The site on this target, a helix-turn-helix domain-containing protein from Gammaproteobacteria, mixes aromatic rings and methionines with charged side chains, amides and exposed loop backbone. A binder has to cover the greasy surface without leaving the polar groups buried and unpaired. The binder here is a nanobody (VHH), numbered sequentially along its chain, as is the target. All structures and changes in binding are computed predictions, not measurements.

Target sequence: MAVSIGMRKAYVYESLPATAKVLMDLLQMHWHNERPVAYGVREAAEKIGCNRNTACKAFKILQERGFINCANESLFNSKTGSKTREWRLTWMPFDYKNPSHKWEKWQPEK

Starting nanobody: QVQLQESGGGLVQAGGSLRLSCAASGSVTSNDYMGWYRQAPGKQREFVAISKPLGVDYAGSVKGRFTISRDNAKNTVYLQMNSLEPEDTAVYYCNVNILPIHYWGQGTQVTVSA

The predicted pose of the binder on its target:
């Protein structure tokens, strides 16, 4: 019996650490169609109730699995020292673009 | 285990109005995002409007003309479409987003004649 696409989607999300799942909720609460979500590690740690290293790992896991993309990567090298990063939430529409399917295709390393 | 029942589509002349409704049942709660997408012939489905727990958001092409509202007691979302243009002609789909999954209705046809 072939594994359904729905079972793979459930695994990608459900296998996230609880902190990353909470972070997804926090990011979605700030979602806007016309602007990326500005949300940083400090704010995330405070709202999740965890230390900054744990919050940072939550962002990294979401990015690795394709749930979020950094919307201002072109500015990272010159201006990001003091700026909160901005994120595209790939399961949500953005700027007339439909949700992406990148997170649905994520697979753990062999 | 999410069921969406859409209604309110039809034929209307340019400048006219229509109101779409979508009732959700099953595991949908007031914290889930409900909204509308549309698909014109030969085009990809596109976002129209969404009702969030803390507000609403719209595609730029419908701002000022369309209004989304929600009755949480009935798990029903409405789309009031005013000042309709022929470019609004499409199948309109109700959508529920239970993070991160999207659930879709069967669609209701809206046709705007010149």
């Amino acid at each position: 019996m072939a594994v359904s696409i729905g079972m793979r989607k459930a695994y990608v999300y459900e296998s996230l650490p609880a902190t990353a799942k909470v972070l997804m909720d926090l990011l979605q609460m700030h979602w806007h169609n016309e602007r990326p979500v500005a949300y940083g590690v400090r704010e995330a740690a405070e709202k999740i109730g965890c230390n900054r290293n744990t919050a940072c790992k939550a962002f990294k896991i979401l990015q690795e699995r394709g749930f979020i993309n950094c919307a201002n990567e072109s500015l990272f090298n010159s201006k990001t020292g003091s700026k909160t990063r901005e994120w595209r939430l790939t399961w949500m529409p953005f700027d007339y673009k439909n949700p992406s399917h990148k997170w649905e295709k994520w697979q753990p390393e062999k | 285990q999410v069921q969406l029942q859409e209604s309110g589509g039809g034929l209307v002349q340019a400048g006219g109005s229509l109101r779409l409704s979508c009732a959700a049942s099953g595991s949908v709660t007031s914290n889930d995002y409900m909204g509308w997408y549309r698909q014109a012939p030969g085009k990809q489905r596109e976002f129209v409007a969404i009702s969030k727990p803390l507000g609403v958001d719209y595609a730029g092409s419908v701002k000022g003309r369309f209004t989304i509202s929600r009755d949480n007691a009935k798990n029903t979302v409405y789309l009031q479409m005013n000042s309709l243009e022929p470019e609004d002609t499409a199948v309109y789909y109700c959508n529920v987003n239970i993070l991160p999954i999207h659930y879709w209705g069967q669609g209701t046809q809206v046709t705007v004649s010149a």

In the starting design, which is the first running best, CDR3 lies against target Y13, M24, F67, W91 and W103. CDR1 meets target Q28 and M92, while CDR2 and part of the framework cover the target loop around W31.

## Variant 1: P100Y

P100Y replaces a CDR3 proline that nestles among target Y13, F67, W91 and W103. With this mutation, binding is expected to decrease relative to the running best. The tyrosine keeps only Y13 and W103, and binder L99 and I101 lose contacts too, suggesting that the larger ring displaces the loop.

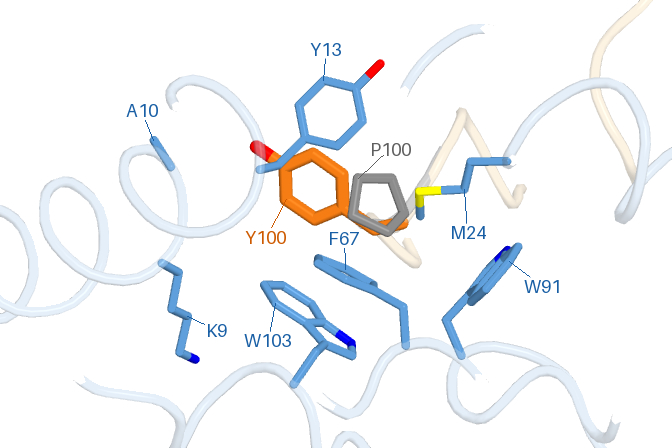
P100Y, with the old side chain in gray, the new one in orange, and target residues including Y13, F67, W91 and W103 in blue. Throughout, dashed lines are the polar contacts of just the one model drawn; the description keeps to bonds found in a majority of the models.

## Variant 2: P100G

P100G removes the proline ring from the same aromatic cluster. Owing to this mutation, the modelled complex weakens greatly. No reliable pose emerges, perhaps because glycine both empties the pocket and loosens the backbone.

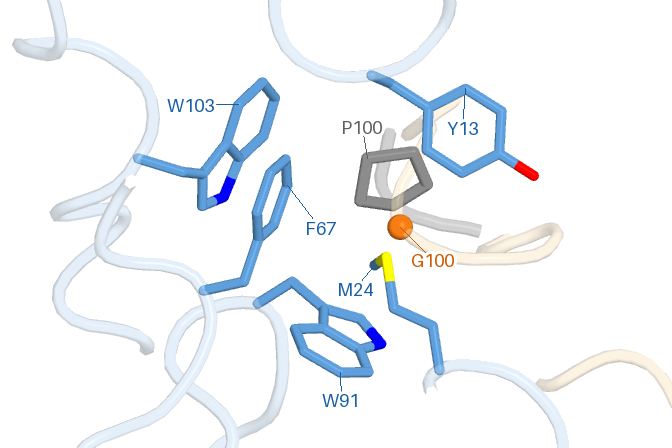
P100G beside target Y13, F67, W91 and W103.

## Variant 3: D57Y and P100L

D57Y replaces a CDR2 aspartate that touches target W31 and hydrogen-bonds to H32 and the N33 backbone, while P100L changes the proline in the aromatic cluster. The variant's predicted affinity sinks far below the running best. Its placement is uncertain, and neither mutation can be blamed alone.

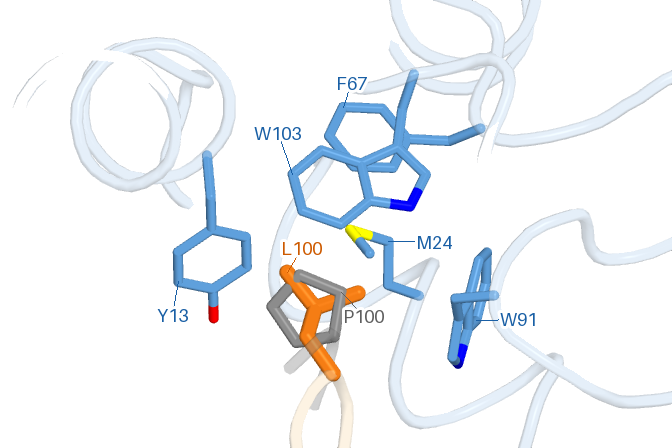
P100L beside target Y13, F67, W91 and W103.

## Variant 4: L99F

L99F changes the CDR3 leucine that rests on target M24, D25 and W91. As long as it is included, the binder is expected to badly underperform the running best. There is no dependable structure to inspect, but a rigid six-membered ring may fit this space poorly.

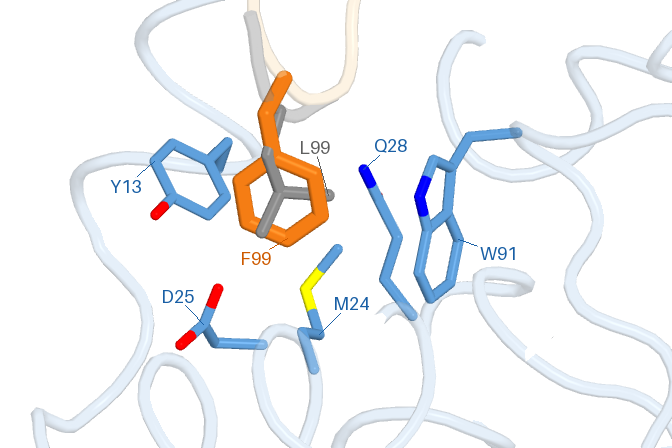
L99F beside target M24, D25, Q28 and W91.

## Variant 5: P100M

P100M puts a flexible chain where proline meets target Y13, F67, W91 and W103. Modelled in complex with the target, the variant is seemingly a far weaker binder. It finds no convincing pose, which suggests that hydrophobicity cannot substitute for proline's compact shape and constrained backbone.

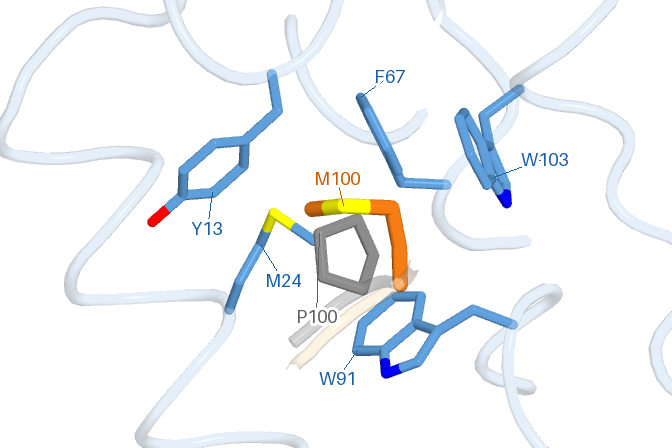
P100M among target Y13, F67, W91 and W103.

## Variant 6: Y33F

Y33F removes the hydroxyl from a CDR1 tyrosine that lies against target Q28 and M92 and hydrogen-bonds to the Q28 backbone. Set against the running best, the variant is predicted to bind tighter, and Y33F is carried forward.

The ring keeps its packing without the hydrogen bond, and binder L54 now reaches target M29. The bond may not have repaid the cost of stripping water from the hydroxyl.

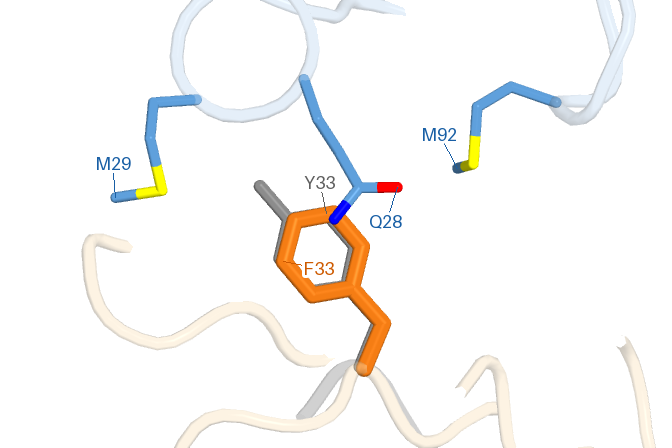
Y33F beside target Q28, M29 and M92.

## Variant 7: D32N

D32N neutralizes a CDR1 aspartate that has no lasting contact with the target. Binding is expected to stay about level with the running best, and the mutation is not kept. The asparagine also stays off the target, which probably explains the indifference.

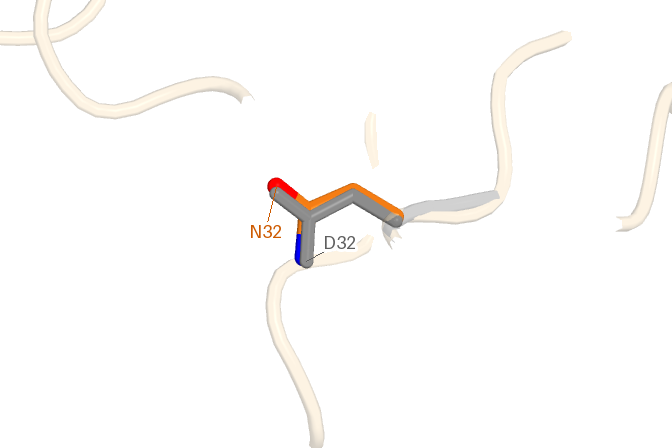
D32N, with no target residue near enough to draw.

## Variant 8: L99T and P100T

L99T and P100T replace the leucine on target M24, D25 and W91 and the proline in the aromatic cluster. Owing to the pair, the complex is predicted to weaken sharply. No trustworthy pose results. Polar, branched side chains plausibly suit this greasy patch poorly, though their separate effects are unknown.

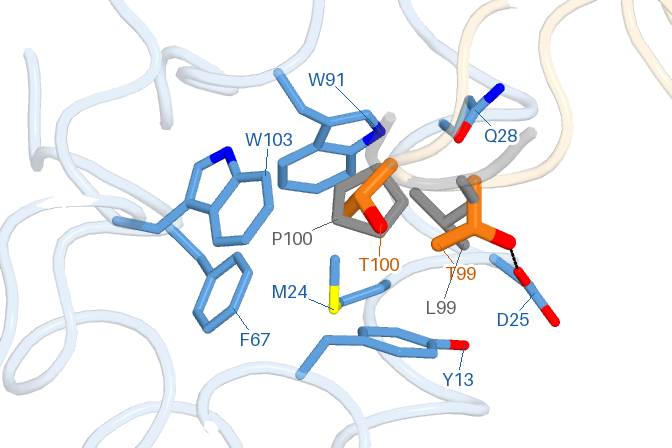
L99T and P100T with target Y13, M24, D25, F67, W91 and W103.

## Variant 9: K52N and H102K

K52N alters a CDR2 lysine that leans on target W31 and hydrogen-bonds to its backbone. H102K alters a CDR3 histidine that bonds to the backbone of target W91 and touches target P99. The variant's computed affinity falls far below the running best. The binder cannot be placed reliably, and disrupting either backbone bond could be responsible.

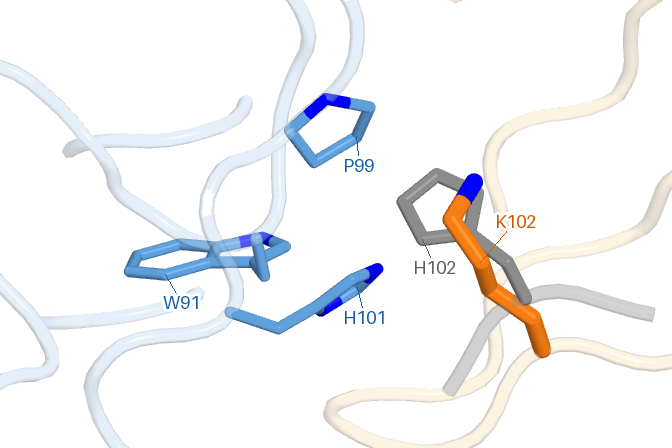
H102K beside target W91, P99 and H101.

## Variant 10: L54R and L99R

L54R replaces a CDR2 leucine touching target M29, and L99R the leucine on target M24, D25 and W91. With both included, the binder is expected to track the running best closely, and neither is kept.

Binder R54 still touches M29. R99 retains the leucine's contacts, forms a salt bridge with target D25 and hydrogen-bonds to target Y13 and Q28. The cost of partly burying charge may cancel these gains.

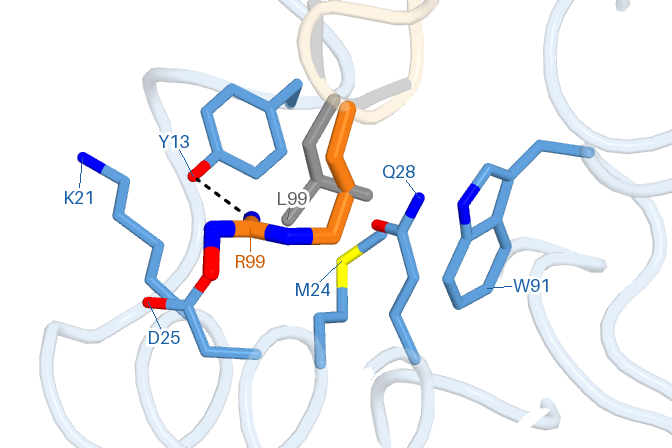
L99R with target Y13, M24, D25, Q28 and W91.

## Variant 11: D57Q and P100V

D57Q changes the aspartate bonded to target H32 and the N33 backbone, and P100V the proline in the aromatic cluster. Modelled with the target, this variant appears to be a weaker binder.

Valine reaches the same aromatics, while glutamine keeps the bond to N33 but not to H32. Binder N97 loses its bond to target Q28, and binder K52 and I101 lose some packing. Either mutation could be unsettling the fit.

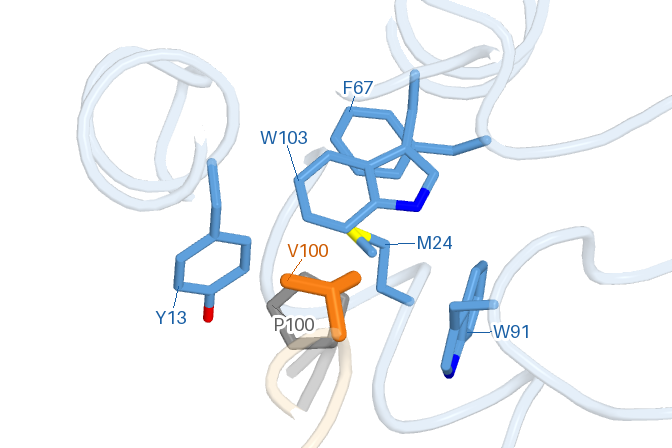
P100V among target Y13, F67, W91 and W103.

## Variant 12: L99Y

L99Y puts a phenol ring where leucine meets target M24, D25 and W91. Against the running best, the variant is predicted to bind far more weakly.

The tyrosine adds contact with target Y13 and Q28 and a hydrogen bond to D25, while binder N97 loses its bond to Q28. These contacts hardly explain so large a drop, although, as with phenylalanine, the ring may crowd the site.

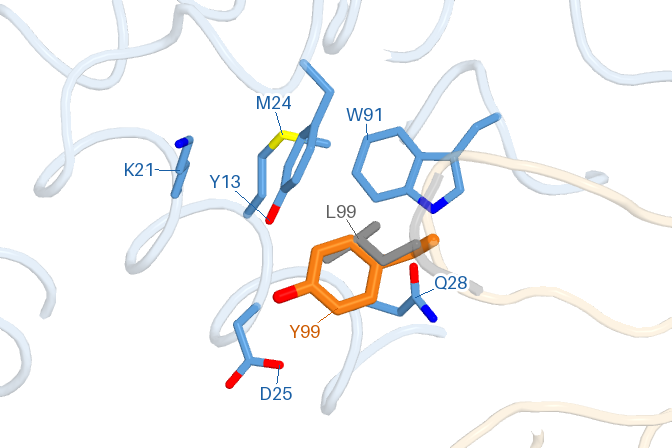
L99Y with target Y13, M24, D25, Q28 and W91.

## Variant 13: L99D

L99D swaps the same leucine, on target M24, D25 and W91, for an acid. Once it is in place, binding is expected to decrease steeply relative to the running best. The aspartate touches target Q28 and W91, loses M24 and sits close to D25, so repulsion between like charges is a likely cause.

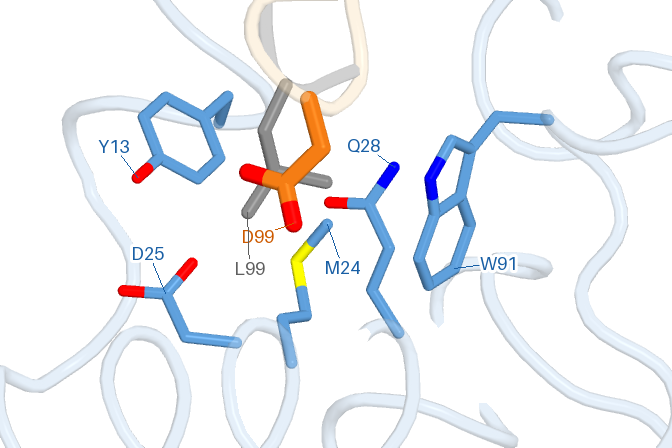
L99D beside target M24, D25, Q28 and W91.

## Variant 14: L99V

L99V shortens the side chain lying on target M24, D25 and W91. The modelled complex stays about as stable as before, so leucine is retained. Valine holds M24 and W91 and trades D25 for target Q28, while binder P100 also reaches M24. The hydrophobic packing seems adequately preserved.

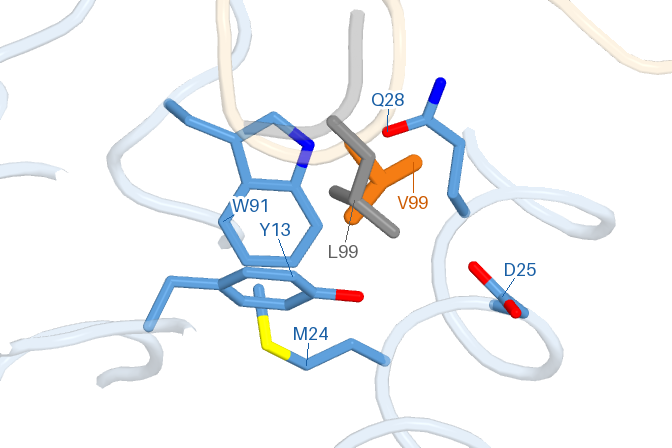
L99V beside target M24, D25, Q28 and W91.

## Variant 15: L99H

L99H brings a small polar ring to the leucine's place on target M24, D25 and W91. Predicted affinity stays roughly level with the running best, which is unchanged. Histidine keeps those contacts and adds target Y13 and Q28, with mixed gains and losses elsewhere. Its five-membered ring may fit where larger rings do not.

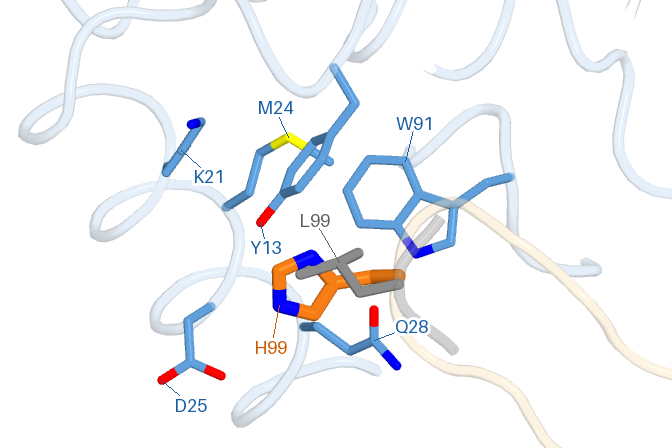
L99H with target Y13, M24, D25, Q28 and W91.

## Variant 16: K52M and L99D

K52M removes the amine from the lysine bonded to the backbone of target W31, and L99D replaces the leucine on target M24, D25 and W91. With both present, the binder is expected to fall far short of the running best. No clear pose forms. L99D is very costly alone, so the effect of K52M cannot be read.

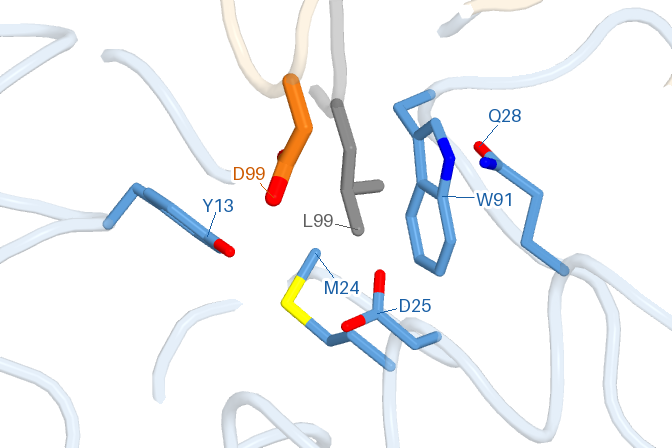
L99D, laid onto the earlier design's pose, with target M24, D25, Q28 and W91.

## Variant 17: N97L

N97L replaces the CDR3 asparagine that hydrogen-bonds to target Q28. Modelled in complex, the variant is seemingly a stronger binder, and it becomes the running best.

Leucine gives up that bond and settles against target W91 and M92. Nearby, binder F33 and K52 take over from L54 in contacting target M29, and binder L99 reaches target Y13. Covering nonpolar surface appears to be worth more here than the lost bond.

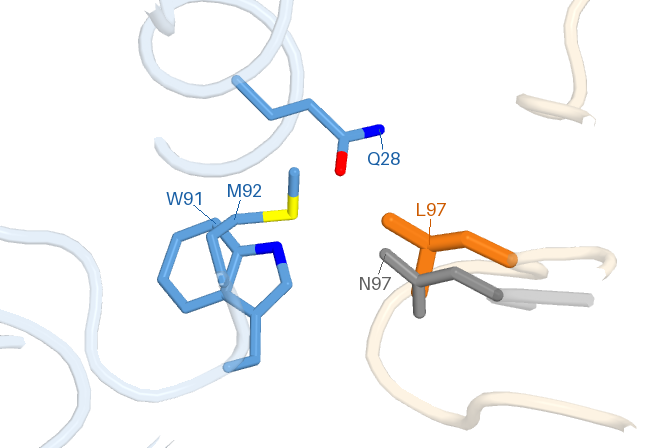
N97L beside target Q28, W91 and M92.

## Variant 18: Y58P and L99M

Y58P replaces a CDR2 tyrosine that only grazes target N33. L99M replaces the leucine, which by now touches target Y13, M24, D25, Q28 and W91. Compared with the running best, the variant is predicted to bind tighter, and both mutations are kept.

Methionine has the same partners as leucine, and the proline stays off the target. In the framework, binder Y37 gains target P99, while binder F47 leaves target W31 and N33, gaining Y96 and a backbone hydrogen bond to N98. Proline may reshape CDR2, or methionine may fit more comfortably, but neither effect is isolated.

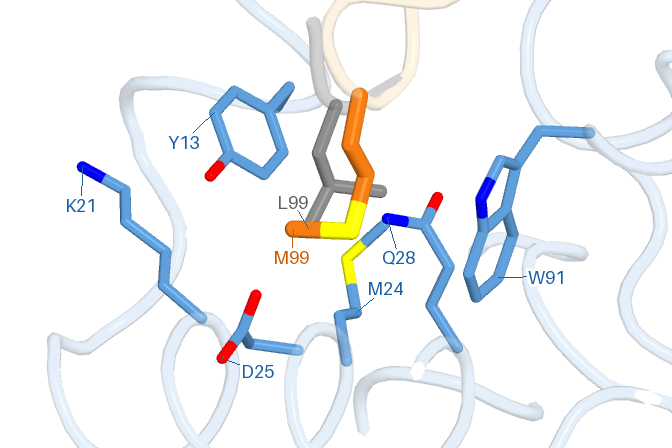
L99M with target Y13, M24, D25, Q28 and W91.

## The resulting design

The best design overall carries Y33F, Y58P, N97L and L99M. It is predicted to bind far better than the start, with a confidently modelled interface.

Final nanobody: QVQLQESGGGLVQAGGSLRLSCAASGSVTSNDFMGWYRQAPGKQREFVAISKPLGVDPAGSVKGRFTISRDNAKNTVYLQMNSLEPEDTAVYYCNVLIMPIHYWGQGTQVTVSA

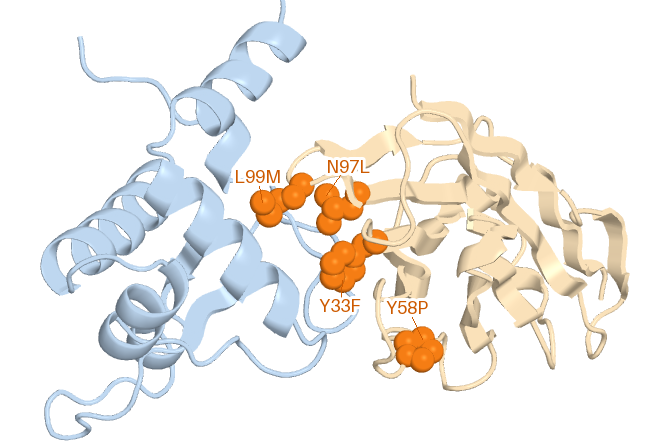
The whole final complex, with the target in pale blue, the binder in pale orange and the side chains that differ from the start as orange spheres.

## What the target wants

The predictions favor a hydrophobic CDR3 gathered around target W91. At binder position 100 they favor proline, set among target Y13, F67, W91 and W103, and every variant that replaces it fares worse. Position 99 accepts leucine, valine or histidine, as well as methionine or arginine, each tried only alongside another mutation. The best result pairs binder M99 with P58.

Near target M92, the predictions prefer nonpolar F33 and L97 on the binder to their hydrogen-bonding predecessors. Around this core, binder K52 and H102 bond to the backbones of target W31 and W91, though neither is tested alone. Binder I50 and A59 cover target W31, and framework Y37, R45 and F47 meet the target loop from P93 to P99.

The changes to avoid are replacing binder P100, placing phenylalanine or tyrosine at position 99, and putting an acid there beside target D25.